The target is an SRPBCC family protein. Its binding site combines an exposed strand edge with neighbouring helices and loops that offer both hydrophobic and charged surfaces.

Target sequence: MSFSPPSSIQATMLIRKPAADVFEAFVDPAITTRFWFDRSSGRLAPQGTATWYWDHYGVSADVKVVVFEPSRRLVIEWPTRTEWDFKARDNDGTLVTITASGFTGSPDEQVRQALDNTEGFNLVLAACKAWLEFGVQLHVVADKAPDARPATGP

Starting minibinder, 66 residues: SEPEIEMTLRPVEDENGNPEEELEITVNGHRVRLRFAPDTSDEEVEAILRKARKFMPLSRYFRLDR

Structure prediction before any mutation:
């Protein structure tokens, strides 16, 4: 019996803040760097580009905005497609769904990508929730792999 | 069709002037970069990439093949 890798994955979280605030958290690096990447070249804008830096890992990536619908939907390519959907649930919350796709390579590699993206985006959503609702930084990016890079210097 | 991929490896310096190497992969015009100390083994670089992959999803195109 063979297992077909999924073509996409989703991570979903209710964040108890208005949709405009939750959308802004993923667009404005002054907020996003509290729970996800470490630095950005700038704010996301319609049809714009930015560079995101995970300094803990020494990695950076260019991000291209392909859909920018405030408080409702954000889609980026880096180069795979990642899509946020923001659904207001009531005055107290937003149901956020992140959908990632574009897994490539062998079936095993695609399954690994799907597993890693599912783990990572759920951690990012939980960290976003902690920051927006409670003002707490979880440091999930660094603390998931505290020894990601060998120490240098004395 | 296959994506257009370009790879370069070049020496760089960190913010303190210490030597590093930079691997840059461009996939259809989208750049992904990794910096590491020059004495970092291929196995260590790949371990970094596996760990980072949870938070930046471009793992296929970020393989070290040397």
């Amino acid at each position: 019996m063979s297992f077909s890798p999924p073509s996409s994955i989703q991570a979903t979280m209710l964040i108890r803040k208005p949709a405009a605030d939750v959308f802004e958290a993923f667009v404005d690096p002054a907020i996003t760097t509290r729970f996800w990447f470490d630095r950005s070249s700038g704010r996301l804008a319609p049809q714009g580009t930015a560079t995101w830096y995970w300094d803990h890992y020494g990695v950076s990536a260019d991000v291209k905005v392909v859909v920018f619908e405030p408080s409702r939907r954000l889609v980026i390519e880096w180069p795979t497609r990642t899509e946020w959907d923001f659904k207001a649930r009531d005055n107290d919350g937003t149901l956020v769904t992140i959908t990632a796709s574009g897994f490539t390579g062998s079936p095993d590699e695609q399954v690994r990508q799907a597993l890693d993206n599912t783990e990572g985006f759920n951690l990012v959503l939980a960290a976003c929730k902690a920051w927006l609702e409670f003002g707490v930084q979880l440091h999930v990016v660094a603390d998931k792999a505290p020894d990601a890079r060998p120490a240098t210097g004395p | 069709s296959e994506p257009e991929i370009e790879m370069t490896l070049r020496p760089v310096e960190d913010e303190n002037g210490n030597p590093e190497e930079e691997l840059e992969i461009t996939v259809n015009g989208h750049r992904v970069r990794l910096r590491f100390a020059p004495d970092t083994s291929d196995e260590e670089v790949e371990a970094i990439l596996r760990k980072a992959r949870k938070f930046m999803p471009l793992s296929r195109y970020f393989r070290l093949d040397r």

All structures and binding outcomes here are predictions, with no experimental measurements behind them. Each trial makes swaps in the parent sequence, the best binder so far, and they carry forward only where stated.

## Trial 1

Q: Binder Leu34, on strand 3, touches target Gly58 and Val59, while binder Arg53, in the helix, forms a salt bridge with target Asp116. Consider L34E+R53D. Does it raise, lower, or preserve predicted binding?

A: Lowers it. Glu34 keeps only the Val59 contact, and Asp53 faces Asp116 with a like charge. Both repulsion and lost hydrophobic contact may contribute.

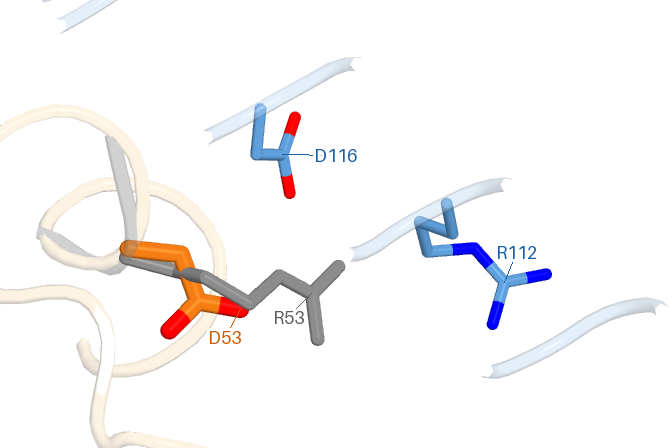
R53D beside target Arg112 and Asp116, with the old side chain gray, the new one orange and target residues blue. The close-ups each come from a single predicted structure, whose polar contacts are dashed; some don't hold up in repeat predictions, and the text doesn't count them.

## Trial 2

Q: Binder Phe36, on strand 3, grazes target Arg149, and helix residue Ile48 rests against target Tyr57 and Arg149. What is the expected affinity change for F36E+I48V?

A: A decrease. Glu36 gains no salt bridge, and the shorter Val48 reaches only Tyr57, which may explain the loss.

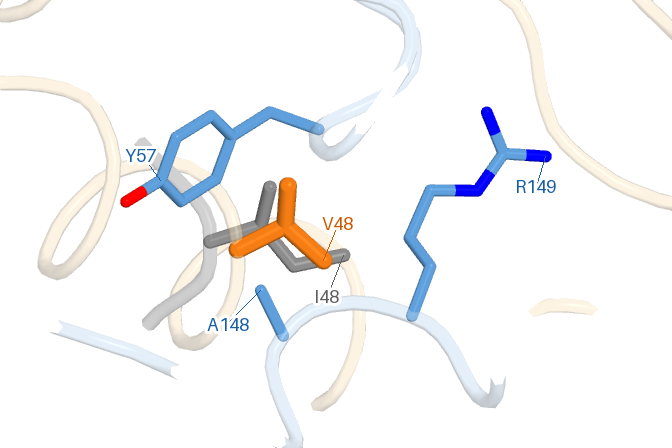
I48V with target Tyr57, Ala148 and Arg149.

## Trial 3

Q: Binder Leu34 meets target Gly58 and Val59, and binder loop residue Arg60 meets target Thr104. What is the predicted binding consequence of L34Y+R60I?

A: Decline. Tyr34 adds contact with target Tyr57, but binder Lys51 loses its own, and Ile60 has no steady partner. The bulky ring may disturb its neighbours.

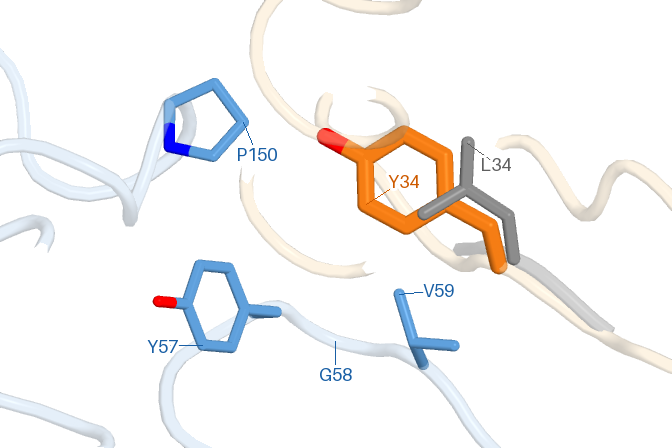
L34Y with target Tyr57, Gly58 and Val59.

## Trial 4

Q: Binder Val32, on strand 3, touches target Ala61, and binder Arg53 pairs with target Asp116. Can you tell me whether predicted binding gets worse or better with V32I+R53Q?

A: Most likely neither. Ile32 only skims the target. Gln53 hydrogen-bonds to Asp116 and, through its backbone, to target Asn117, perhaps compensating for the lost salt bridge.

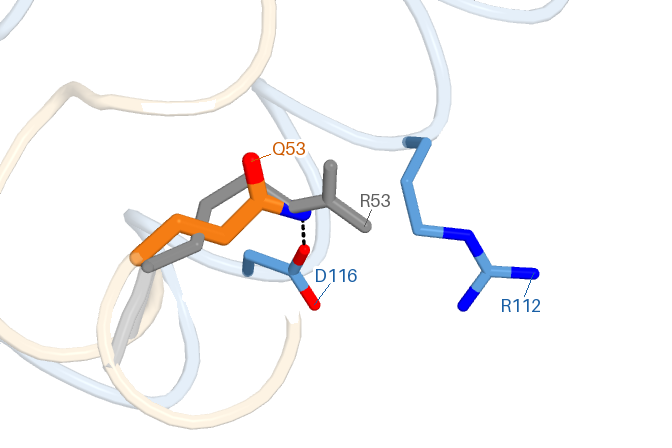
R53Q with target Arg112 and Asp116.

## Trial 5

Q: Binder helix residue Ala52 touches target Tyr57, and binder loop residue Met56 lies against target Trp54, Val59 and Trp78. Could you help me check whether A52V+M56Y is predicted to bind better than the parent sequence?

A: No, it is modelled as a poorer binder. Val52 adds contacts with Trp54 and Val59, and Tyr56 hydrogen-bonds to the Trp78 backbone. These gains do not explain the result, though crowding is possible.

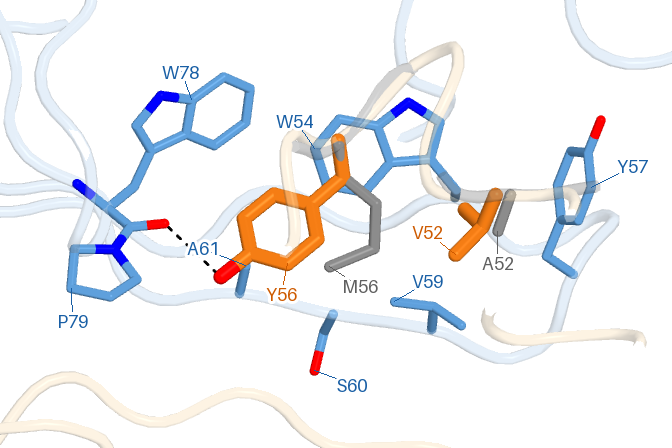
A52V+M56Y with target Trp54, Tyr57, Val59 and Trp78.

## Trial 6

Q: In the binder helix, Lys51 touches target Tyr57 and Ala145, while Phe55 nestles among target residues including Trp36, Trp54, Leu123, Val124 and Val141. Consider K51D+F55Y. Does it raise, lower, or preserve computed binding?

A: Lowers it. Asp51 keeps both contacts. Tyr55 hydrogen-bonds to the backbone of target Val140 but loses packing against both tryptophans, and binder Lys54 loses its salt bridge to target Asp116. A hydroxyl may suit this hydrophobic pocket poorly.

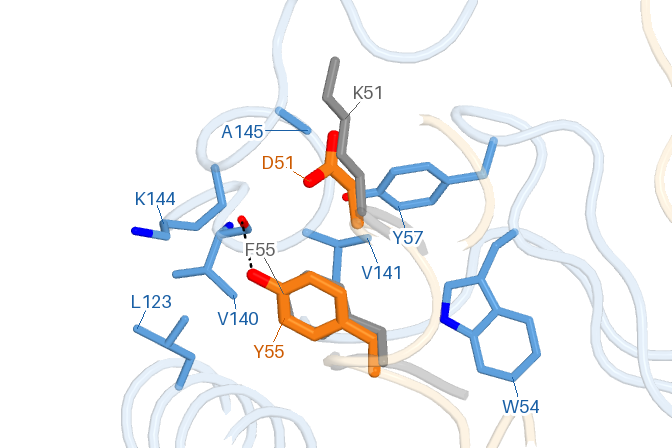
K51D+F55Y with target Trp54, Tyr57, Val140 and Ala145.

## Trial 7

Q: Binder Phe55 fills that pocket, while binder loop residue Phe62 has no steady target contact. What is the expected affinity change for F55L+F62Y?

A: A decrease. Leu55 makes backbone hydrogen bonds, but its packing shrinks to target Val141 and Lys144, and Tyr62 finds no partner. Leucine probably underfills the pocket.

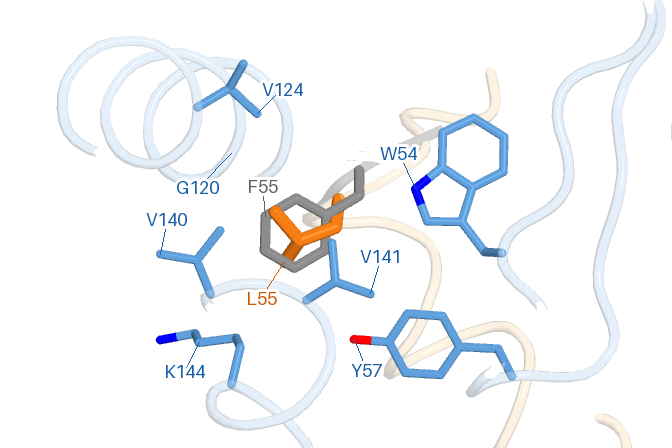
F55L with target Trp54, Val124, Val141 and Lys144.

## Trial 8

Q: Binder Leu34 touches target Gly58 and Val59, and binder loop residue Leu58 touches target Pro79. Which verdict describes the predicted binding consequence of L34K+L58F?

A: Decline. Lys34 hydrogen-bonds to the backbone of target Tyr57, Phe58 shifts toward target Trp54 and Trp78, and binder Arg53 loses its salt bridge. A charge beside hydrophobic Val59 may be costly.

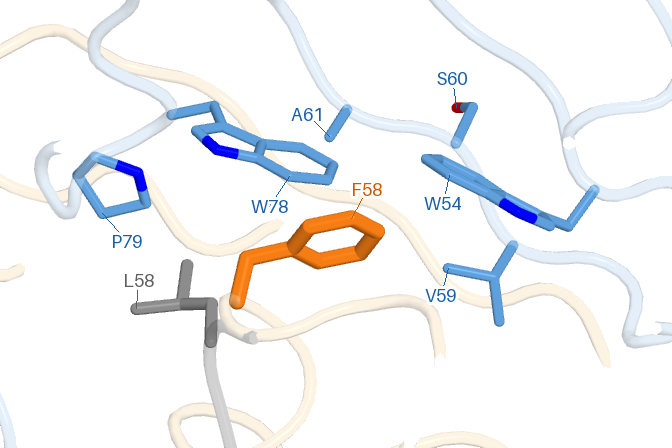
L58F with target Trp54, Val59, Trp78 and Pro79.

## Trial 9

Q: Binder Arg33 pairs backbones with target Ser60 and forms a salt bridge with target Asp62, while binder Phe55 occupies the pocket. Does modelled binding get worse or better with R33Y+F55Y?

A: Worse, most likely. Tyr33 keeps the backbone bond but loses the salt bridge, and Tyr55 loses packing against target Trp36, Val124 and Val140. Either swap could be responsible.

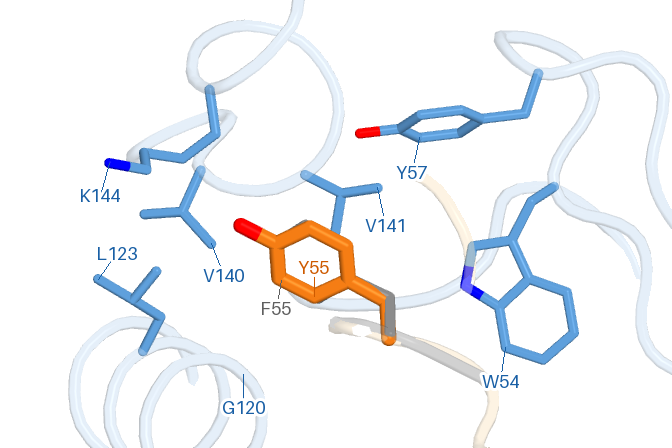
F55Y with target Trp54, Leu123, Val140 and Val141.

## Trial 10

Q: Binder Arg31 holds target Asp62 by a backbone bond and a salt bridge, and binder Arg53 pairs with target Asp116. I would be grateful for a check: is R31L+R53P predicted to bind better than the parent sequence?

A: No, it is predicted to be far poorer. Leu31 keeps the backbone bond, but both salt bridges vanish and Pro53 has no steady contact. Proline may also distort the helix.

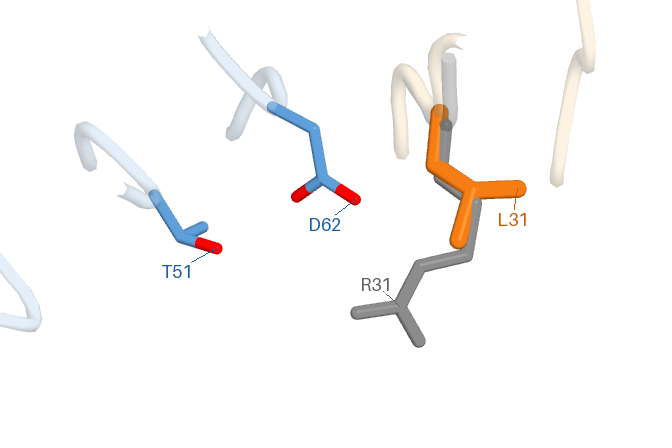
R31L with target Thr51 and Asp62.

## Trial 11

Q: Binder Ala52 sits against target Tyr57, and binder loop residue Tyr61 brushes target Thr104. Consider A52R+Y61F. Does it raise, lower, or preserve predicted binding?

A: Lowers it sharply. The binder cannot be placed reliably, so there are no new contacts to interpret. Arginine may be too large for the space alanine occupies.

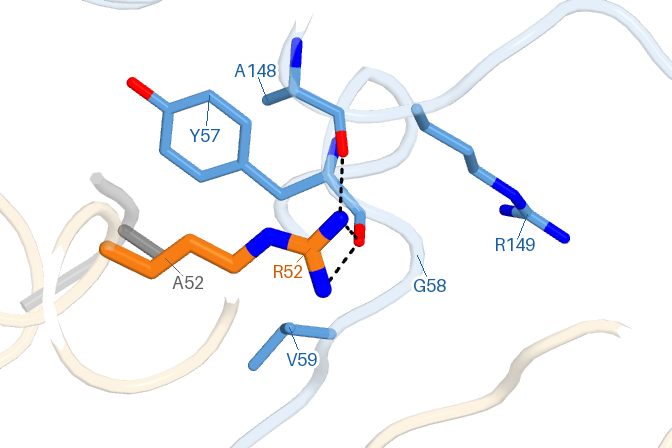
A52R with target Tyr57, Val59 and Arg149.

## Trial 12

Q: Binder Leu34 contacts target Gly58 and Val59, and binder Leu58 contacts target Pro79. What is the expected affinity change for L34I+L58F?

A: An increase, and both swaps enter the parent sequence. Ile34 touches only Val59 and Phe58 merely grazes Pro79, so contacts do not explain the gain. The trial 8 design differs only in having Lys34, so isoleucine is preferred to lysine here, perhaps because it is hydrophobic and suits a strand.

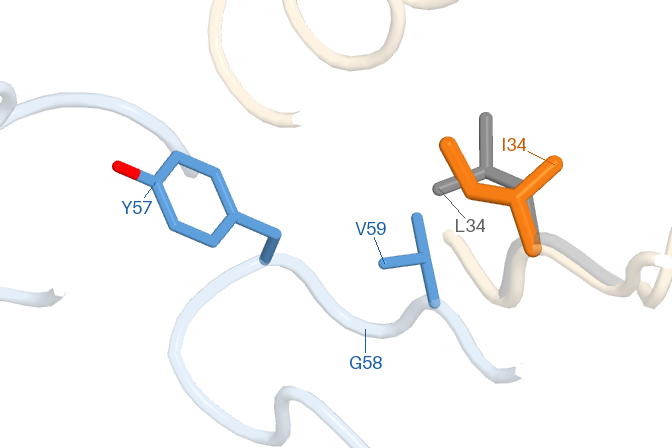
L34I with target Tyr57, Gly58 and Val59.

## Trial 13

Q: Binder Ile48 touches target Tyr57 and Arg149. Binder loop residue Pro57 lies against target Trp78 and Phe121, its backbone bonding to target Thr80. What is the computed binding consequence of I48R+P57G?

A: Improvement. Both swaps carry forward. Arg48 hydrogen-bonds to the backbone of target Ala148, despite nearby Arg149. Gly57 pairs backbones with Thr80, and the backbones of binder Lys54 and Met56 bond to target Asn117. Unlike proline, glycine has a backbone NH and ample flexibility, which may help the loop settle.

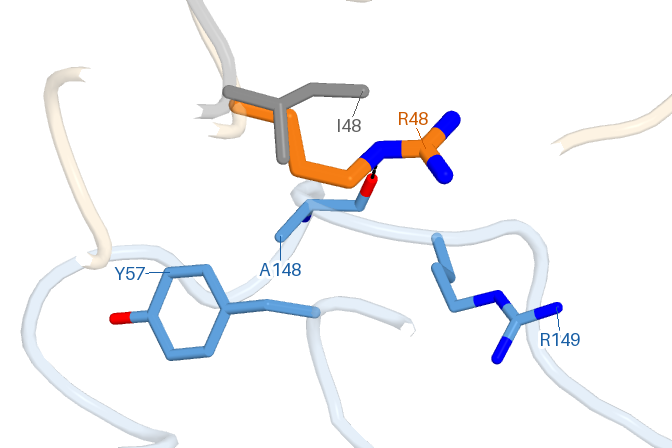
I48R with target Tyr57, Ala148 and Arg149.

## Trial 14

Q: Binder Ile34 touches target Val59, and binder Gly57 bonds to target Thr80. Can you tell me, please, whether predicted binding gets worse or better with I34M+G57A?

A: Worse, most likely. Those contacts persist and Ala57 adds target Trp78, but binder Lys54 loses its bond to target Asn117. The added methyl may shift the loop, or methionine may support the strand less well.

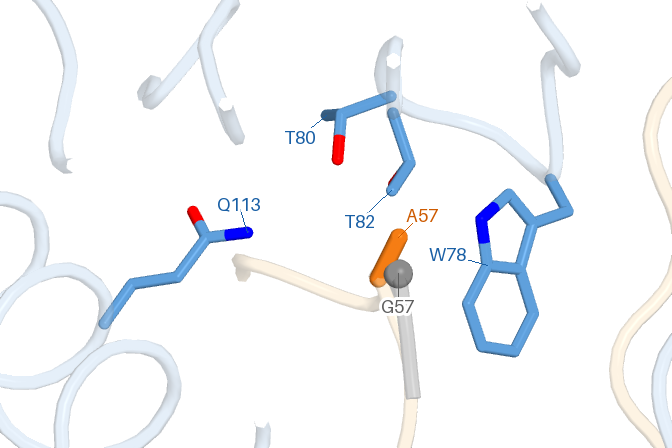
G57A with target Trp78 and Thr80.

## Trial 15

Q: Binder His30, on strand 3, touches target Glu77 and Pro79. Binder Arg60 touches target Gly105 and forms a salt bridge with target Glu109. Could you check whether H30N+R60V is predicted to bind better than the parent sequence?

A: No, they are computed to be on par. Asn30 hydrogen-bonds to target Lys64, Val60 loses the salt bridge, and binder Ser59 gains target Phe103 and Thr104. Gains and losses may cancel.

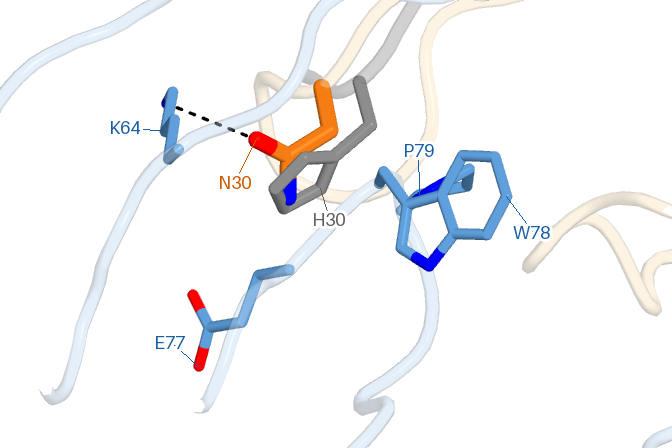
H30N with target Lys64, Glu77 and Pro79.

## Trial 16

Q: Binder Val32 and Ile34 rest against target Ala61 and Val59, respectively. Consider V32A+I34Y. Does it raise, lower, or preserve modelled binding?

A: Lowers it. Ala32 still touches Ala61, and Tyr34 adds target Tyr57 and Gly58. The contacts offer no clear cause, but removing two beta-branched residues may weaken the strand.

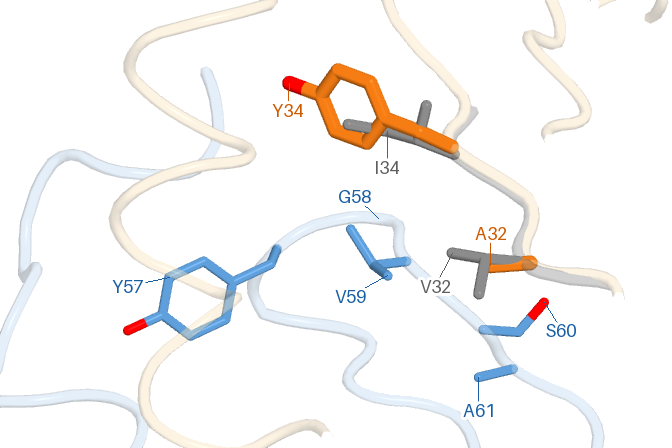
V32A+I34Y with target Tyr57, Gly58, Val59 and Ala61.

## Trial 17

Q: Binder loop residue Pro3 touches target Thr104, and binder Arg31 now holds target Asp62 by the backbone alone. What is the expected affinity change for P3R+R31I?

A: None to speak of. Arg3 has no steady partner, while Ile31 keeps the backbone bond and leans against Asp62. That bond may matter more than the charge here.

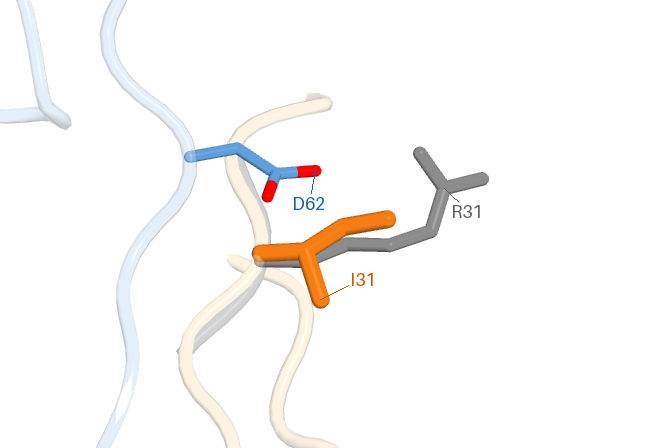
R31I with target Asp62.

## Trial 18

Q: Binder Phe58 now rests on target Pro79, and binder Tyr61 on target Glu109. Which verdict describes the predicted binding consequence of F58P+Y61D?

A: None. Pro58 meets target Thr80, Phe103, Gln113 and Asn117, and Asp61 only skims target Glu109 and Arg112. Binder Gly57 loses its bonds to Thr80, possibly offsetting the new packing.

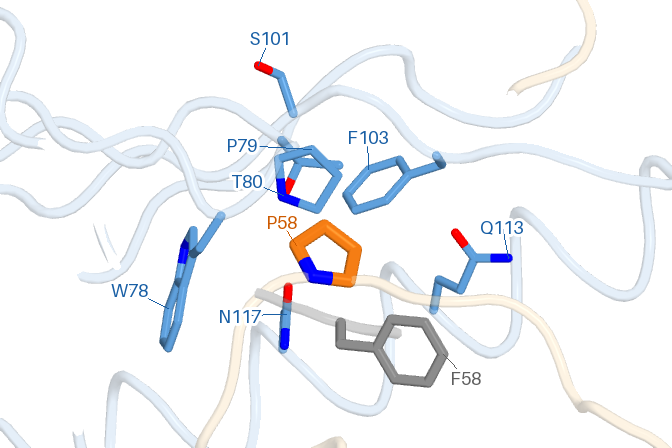
F58P with target Pro79, Thr80, Phe103, Gln113 and Asn117.

## Trial 19

Q: Binder helix residue Asp42 has no steady target contact, and binder Tyr61 touches target Glu109. Does predicted binding get worse or better with D42N+Y61D?

A: Better, most likely, and both swaps are kept. Asn42 still has no partner. Asp61 forms a salt bridge with target Arg112 and a backbone hydrogen bond to Glu109, despite their like charges. These bonds plausibly help, though neither swap is tested alone.

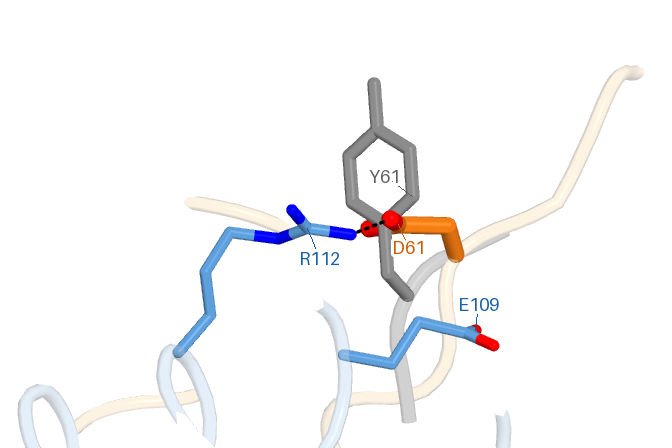
Y61D with target Glu109 and Arg112.

## What the target wants

The best design carries L34I+D42N+I48R+P57G+L58F+Y61D. It has a confidently modelled interface and is predicted to bind far better than the starting design.

Final sequence: SEPEIEMTLRPVEDENGNPEEELEITVNGHRVRIRFAPDTSNEEVEARLRKARKFMGFSRDFRLDR

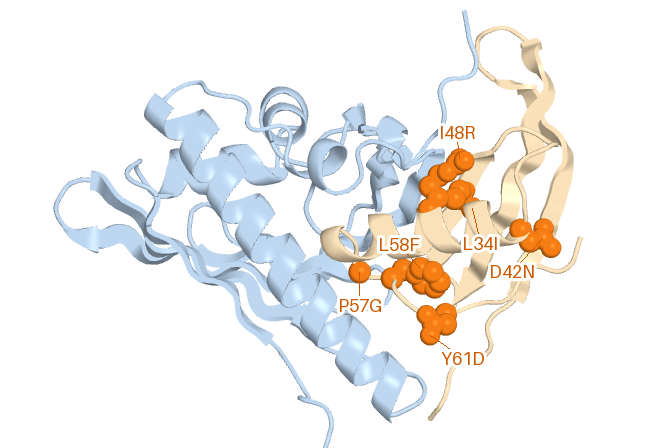
The final complex, with the target pale blue, the binder pale orange and side chains that differ from the start as orange spheres.

Because swaps come in pairs, preferences at single positions are mostly inferences. The predictions favor a binder strand whose positions 31, 33 and 35 pair backbones with target Asp62, Ser60 and Gly58, with hydrophobic, beta-branched Ile34 against target Val59. They favor binder Phe55 in the hydrophobic pocket, flanked by small Ala52 and flexible Met56.

Around this core, they favor polar partners: binder Arg48 for the backbone of target Ala148, binder Arg53 and Lys54 for the acidic patch of target Asp116 and Glu119, and binder Asp61 for target Arg112. Glycine at binder position 57 appears to allow backbone pairing with target Thr80, and glutamine seems tolerated at 53.

On the binder, the predictions argue against charged residues or tyrosine at 34, bulk at 52, aspartate or proline at 53, and leucine or tyrosine at 55. Extra contacts alone do not ensure better predicted binding.